Shaping a helical minibinder against an FeS cluster biogenesis domain-containing protein

The surface covered by the binder combined an aromatic patch, loops bearing leucine and valine, and a scattering of acidic side chains. It belonged to an FeS cluster biogenesis domain-containing protein from Secundilactobacillus, and the 84-residue minibinder met it with two helices. Nothing was measured in an assay; all structures and effects on binding were predictions.

Target sequence: MTELTMSSDVQARLSKRLGEHSQLILDFDDGVGAYSKVGVCSLDVSFRLLIVDESQAVDPVYDDKLTSPLGDVLIKGYAANFVDEHPRLEANKFGLISLVTDTGVVDTNVEILDNVVLAN

Starting binder sequence: SNIFERIRAELLYMQRRLRRKMRILRRFRRKHRRKKKVSTDKKDLRDINEGLRQIRILLKNSREIYRELKRELRENDEAEAAAN

Predicted starting complex, target first:
Amino acid sequence: MTELTMSSDVQARLSKRLGEHSQLILDFDDGVGAYSKVGVCSLDVSFRLLIVDESQAVDPVYDDKLTSPLGDVLIKGYAANFVDEHPRLEANKFGLISLVTDTGVVDTNVEILDNVVLAN
Amino acid sequence: SNIFERIRAELLYMQRRLRRKMRILRRFRRKHRRKKKVSTDKKDLRDINEGLRQIRILLKNSREIYRELKRELRENDEAEAAAN
């Protein structure tokens, strides 16, 4: 199972926002799924970090997972092929988070979204 | 720097970012094609094919945006020349 590693500052930032019953999702923003917005026109291959309450029914499109220092991270199965074997989240000195992979830096501005609610 | 120089710098930056995106997408396309050749799992093949579909869309949209940036660069250069 692929591990999503995190720099210590990213881990700290996520830990502050995670509750006791939070579920992390690494969301490929392609407009598919209850949480996605259209990211196909961005300057990067767009990903977001979603923090949801684990009591919510998670959209079945998130049918794969990564391990991480903060627990399992859900992902769309077809998007797992865009993170390679050694995906990593790193922040720069301005706090912008990058998703770095063996293939290169996929996204230079990964947003963290909490309190996400399922669309009607 | 003047307004035309700032606009030019921003447009060139966006083009550089977009070239990087397209390069990464082409590398992922190559990786997906290699995985497809050896995969025997139905779920895996479905995920690979959907990934290739997404790459095709992203590359198409990226090329369109790149062409638009090229037009904006020309228009900015023309506006600068007319102002000077």
């Amino acid at each position: 199972m692929t591990e999503l590693t995190m720099s210590s500052d990213v881990q700290a930032r996520l830990s502050k926002r995670l509750g006791e019953h939070s579920q992390l999702i690494l969301d490929f923003d392609d407009g598919v799924g209850a949480y996605s917005k259209v990211g196909v026109c961005s300057l990067d291959v767009s990903f977001r970090l979603l923090i949801v309450d684990e009591s919510q029914a998670v959209d079945p499109v998130y049918d794969d997972k990564l391990t991480s220092p903060l627990g399992d991270v859900l992902i769309k199965g077809y998007a797992a092929n865009f993170v390679d074997e050694h995906p990593r989240l790193e922040a720069n000195k301005f706090g912008l988070i990058s998703l770095v992979t063996d293939t290169g830096v996929v996204d230079t501005n990964v947003e963290i979204l909490d309190n996400v609610v399922l669309a009607n | 720097s003047n307004i035309f120089e700032r606009i030019r710098a921003e447009l060139l930056y966006m083009q550089r970012r977009l070239r990087r995106k397209m390069r990464i997408l082409r590398r992922f396309r190559r990786k997906h094609r290699r995985k497809k050749k050896v995969s025997t799992d139905k779920k895996d093949l479905r995920d690979i094919n959907e990934g290739l579909r997404q790459i095709r869309i992203l590359l198409k949209n990226s090329r369109e945006i790149y062409r638009e940036l090229k037009r904006e660069l020309r228009e900015n250069d023309e506006a600068e020349a007319a102002a000077n």

From the binder's first helix, R17 and R20 formed salt bridges with target D44, while F28 rested near target F82 and V106. The second helix lay against target F28, Y78 and F82. Each mutant was made from, and compared with, the best design so far, called the working design.

Q54→I, in the second helix, improved predicted binding and was carried forward. The glutamine had leaned on target F28, and isoleucine reached target Y78 as well. A branched hydrocarbon probably suited these rings better than a polar amide, enough to offset the loss of binder R20's salt bridge and binder K21's hydrogen bond to target S42.

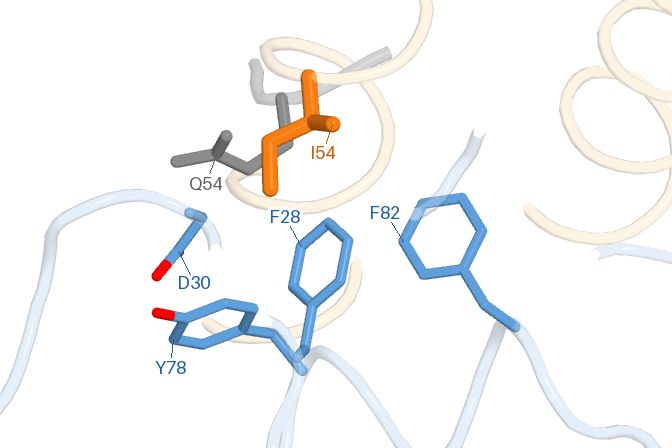
Q54→I is shown with target F28, D30, Y78 and F82, with the old side chain gray, the new one orange and target residues blue. Dashes in these pictures mark polar contacts in a single prediction; a bond that most other predictions lack is treated as absent in the text.

I54→Q/I55→T/L58→Q scored far below the working design. Binder I54 had met target F28 and Y78, I55 had met F82, and L58 had grazed S42 and V45. The mutant could not be placed reliably. Making this greasy stripe polar plausibly removed an anchor, though no single mutation could be blamed.

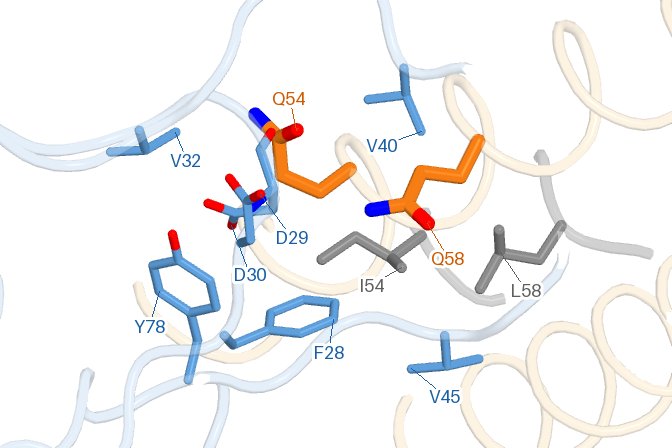
I54→Q and L58→Q appear with target F28, D29, D30, V32, V40, V45 and Y78.

K21→A, in the first helix, made predicted binding much weaker. Alanine still touched target D44, but the binder shifted, parting its F28 and K31 from target T103 and its I54 from target F28. A long, positive side chain beside an aspartate may have helped set the binder's position.

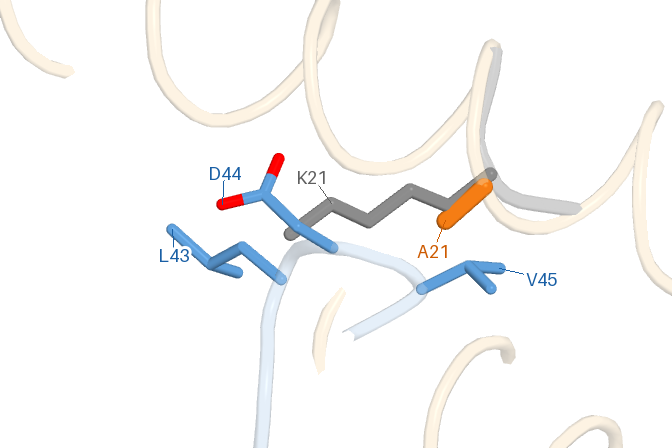
K21→A appears with target L43, D44 and V45, with the old binder laid onto the new pose.

With F28→M/K35→R, the modelled interaction got much weaker. Binder F28 had nestled against target F82, T103 and V106, and K35 had hydrogen-bonded to target N81. Trading a rigid ring for a flexible chain may have hurt, but there was no trustworthy placement from which to read new contacts.

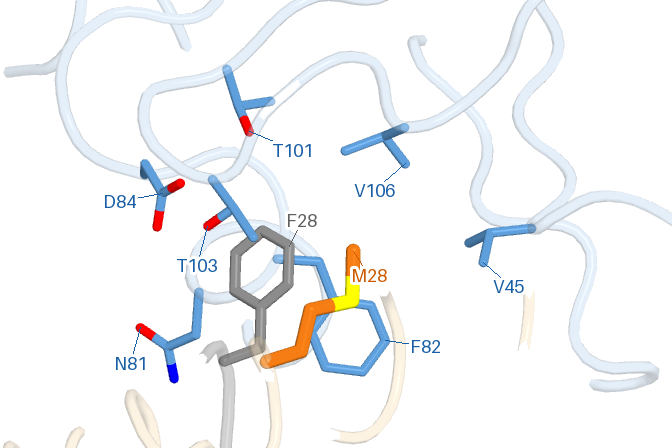
F28→M is drawn among target V45, N81, F82, D84, T101, T103 and V106.

L25→I/D47→E/L58→A greatly reduced predicted binding. Binder D47 had sat against target G77 and Y78, whereas both leucines had only brushed the loop around target V45. The mutant's position was uncertain, leaving the cause unresolved.

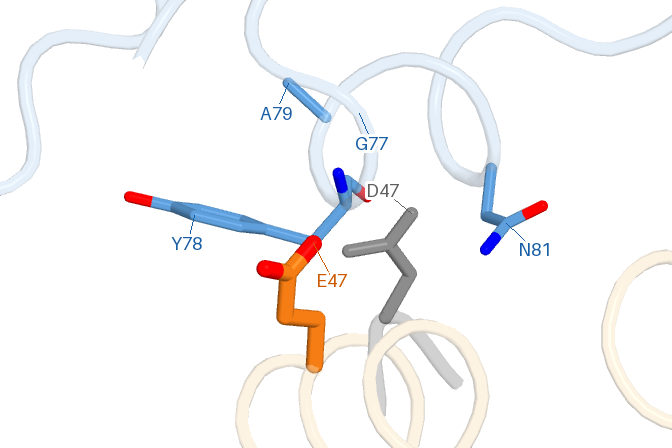
D47→E appears with target G77, Y78, A79 and N81, with the mutant laid onto the earlier design's pose.

K35→V/E50→T scored far below the working design. Threonine preserved the contact with target Y78, but valine could not replace lysine's hydrogen bond to target N81, and binder K31 lost its bond to target T103. Those polar losses offered a likely explanation, although neither mutation was tried alone.

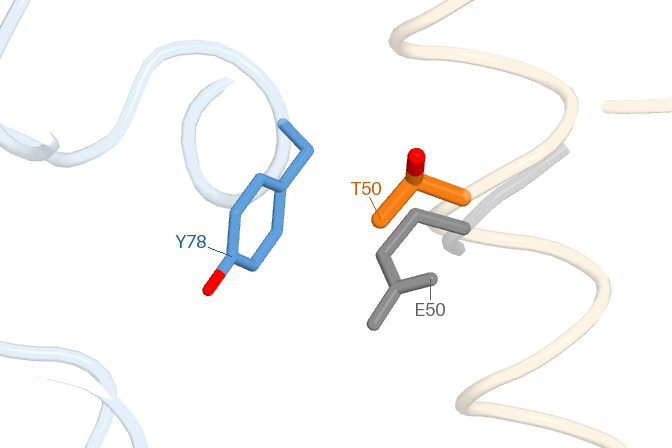
E50→T is shown beside target Y78.

I55→L/I65→M left predicted binding essentially unchanged and was not kept. Binder position 55 still touched target F82, and position 65 still touched target L43. Exchanging hydrophobic side chains of similar size apparently preserved the fit.

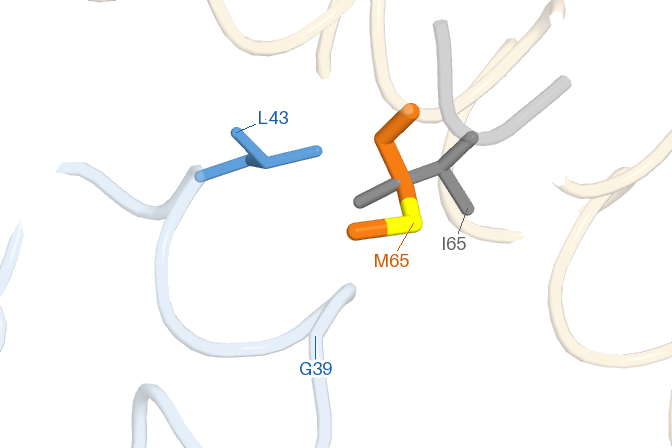
I65→M is shown with target G39 and L43.

With binder F28→L, predicted binding was weaker. Leucine held on to target F82 and T103 but no longer reached V106, and new contacts elsewhere, including binder L58 with target V40, did not compensate. The site seemed to favor a broader side chain.

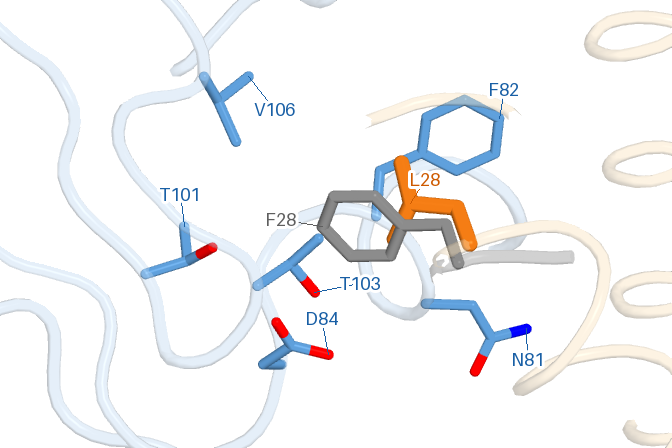
F28→L is drawn among target N81, F82, D84, T101, T103 and V106.

Q15→M/H32→N/I54→Q weakened the modelled interaction greatly. Binder position 15 made no lasting contact in either form, and Q54 still met target F28 and Y78. Binder N32 kept histidine's contact with target N81 but lost F82, while binder D47 came close to target D63. Poorer cover of the aromatic patch and repulsion between the acids may both have contributed.

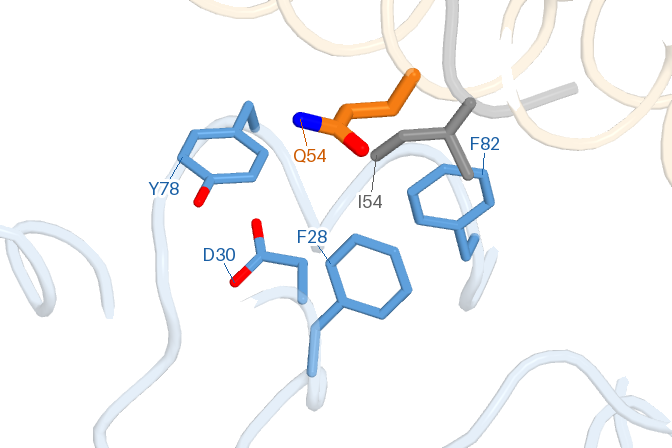
I54→Q appears with target F28, D30, Y78 and F82.

I55→V sharply reduced predicted binding. Valine, only one carbon smaller, still touched target F82, but the binder moved and its F28 left target T103. Since leucine had been tolerated here, side-chain volume probably mattered more than exact branching.

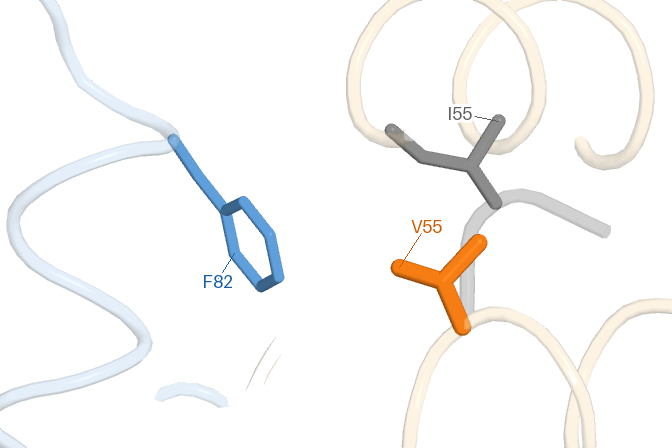
I55→V is shown beside target F82.

D47→A scored below the working design. Where aspartate had rested on target G77 and Y78, alanine only skimmed them and N81. The binder shifted, losing its F28 and K31 contacts with target T103 and its K43 salt bridge to target D63. A methyl group was perhaps too small to support this part of the helix.

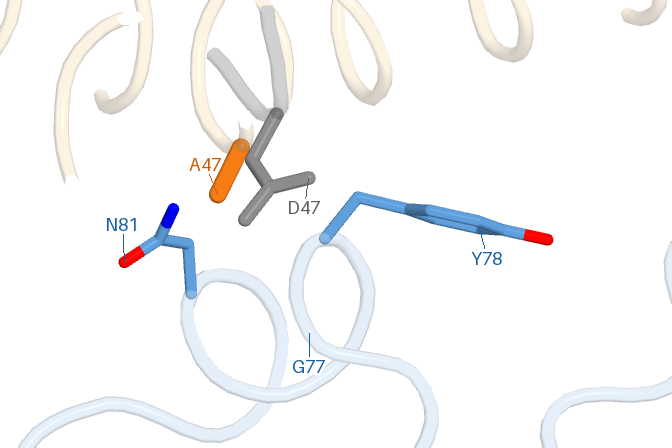
D47→A is drawn with target G77, Y78 and N81.

For F28→W/E50→L/G51→I, predicted binding was far weaker, and no dependable arrangement emerged. Binder F28 had contacted target F82, T103 and V106, E50 had lain against Y78, and G51 had just reached F82. A branched side chain in place of glycine could have crowded that ring, particularly alongside tryptophan, but this remained a guess.

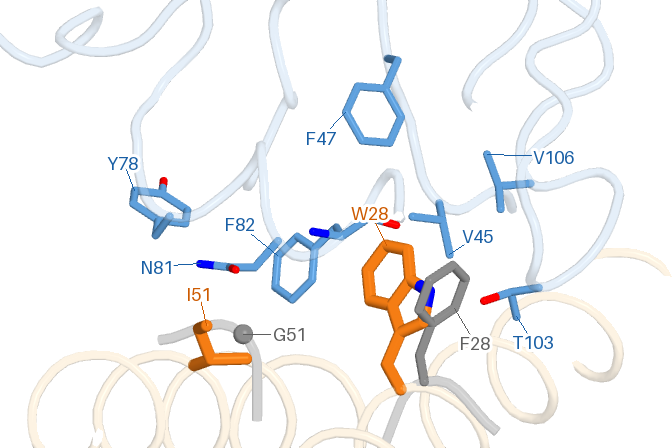
F28→W and G51→I appear with target V45, F47, Y78, N81, F82, T103 and V106.

K43→A, in the second helix, reduced predicted binding. Lysine had formed a salt bridge with target D63, whereas alanine made no persistent contact. The charge pair evidently helped in this arrangement of the binder.

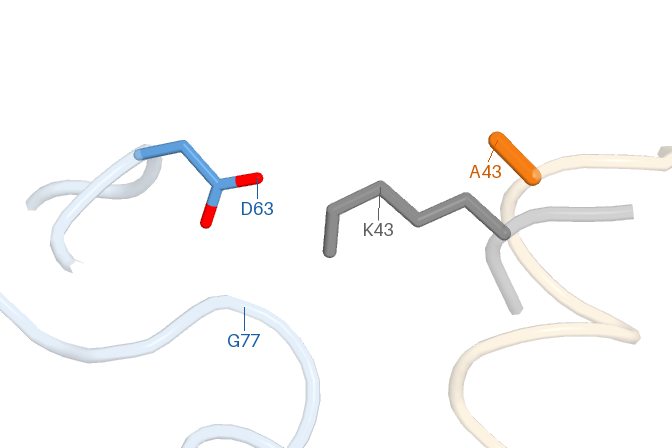
K43→A is shown with target D63 and G77.

H32→N/I54→Q scored far below the working design. Binder position 32 lost target F82, position 54 lost target F28, and binder D47 again approached the like-charged target D63. The earlier drop with these two mutations had therefore not required Q15→M.

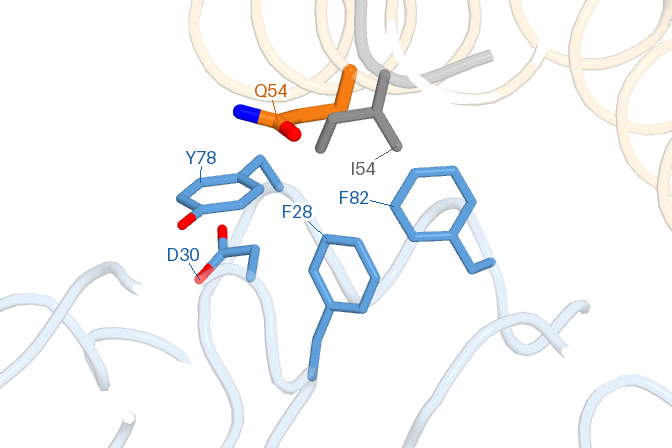
I54→Q is drawn among target F28, D30, Y78 and F82.

With H32→N/D47→N, the modelled interaction got stronger, and both mutations joined I54 in the working design. Binder N32 touched target N81 and F82 only lightly, but N47 retained target G77 and Y78 and hydrogen-bonded to the Y78 backbone. Asparagine is about the size of aspartate, yet is neutral and can donate a hydrogen bond, which may have suited a site near target D63. It was never tried alone, so the credit belonged to the pair.

The binder also shifted. Its R20 and K21 gained hydrogen bonds to the backbone of target V105 and S42, respectively, and its I24 met target V45. In exchange, its F28 and K31 left target T103, and its K43 salt bridge broke.

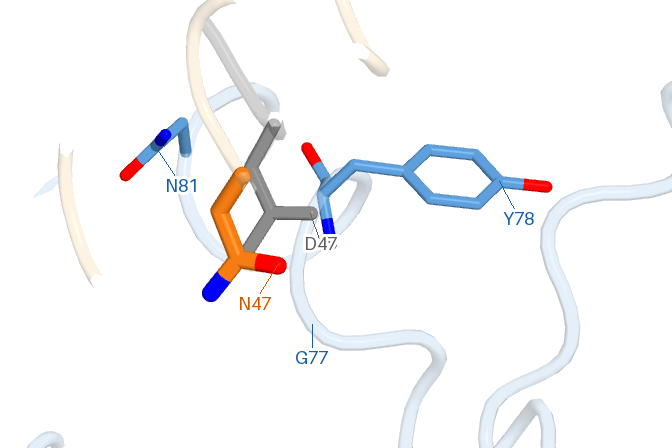
D47→N appears with target G77, Y78 and N81.

F28→W/K60→R/Y66→M scored above the working design and replaced it. Phenylalanine had touched target F82 and V106; tryptophan added target F28, V45 and F47, along with a hydrogen bond to the F82 backbone. Binder K31 gained a salt bridge with target E85, while binder L25 left target V45. Binder positions 60 and 66 had no stable contacts before or after, so the larger ring and its NH donor were the likeliest cause, though not an isolated one. Tryptophan's earlier poor showing had probably depended on the residues around it.

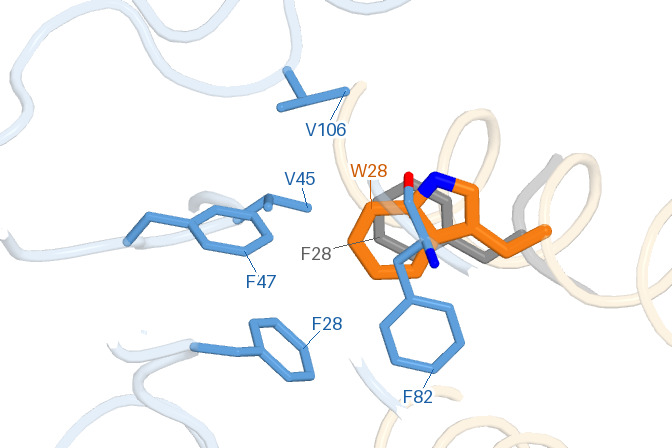
Binder F28→W is drawn among target F28, V45, F47, F82 and V106.

The best design overall carried F28→W/H32→N/D47→N/Q54→I/K60→R/Y66→M. Its predicted binding was far stronger than that of the starting binder, and its interface was modelled with confidence.

Final binder sequence: SNIFERIRAELLYMQRRLRRKMRILRRWRRKNRRKKKVSTDKKDLRNINEGLRIIRILLRNSREIMRELKRELRENDEAEAAAN

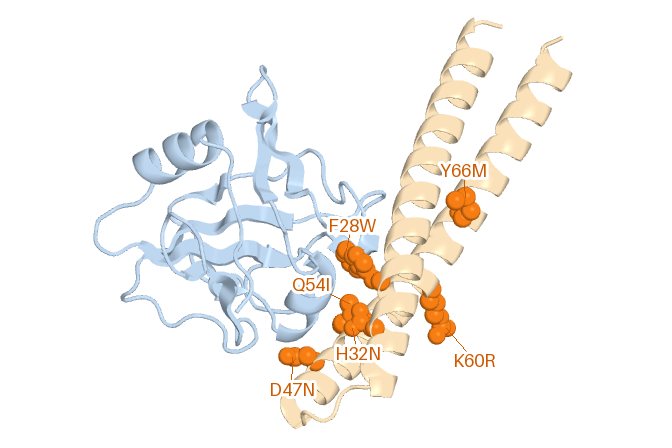
The final complex is shown with the target pale blue, the binder pale orange and side chains that differ from the start as orange spheres.

Taken together, the predictions favored a well-filled hydrophobic center over target F28, Y78 and F82. On the binder, this meant a large aromatic residue at 28, isoleucine at 54, and isoleucine or leucine at 55. Around that center they favored lysine at 21 beside the target D44 loop and, on evidence from combined mutations, lysine at 35 reaching target N81 and neutral asparagine at 47 together with N32. Binder K43 appeared useful while it could reach target D63.

The predictions argued against shrinking binder positions 21, 28, 47 or 55. Less certainly, because other mutations came with them, they also argued against making the stripe at 54, 55 and 58 polar, adding bulk at G51, or bringing an acidic side chain close to target D63.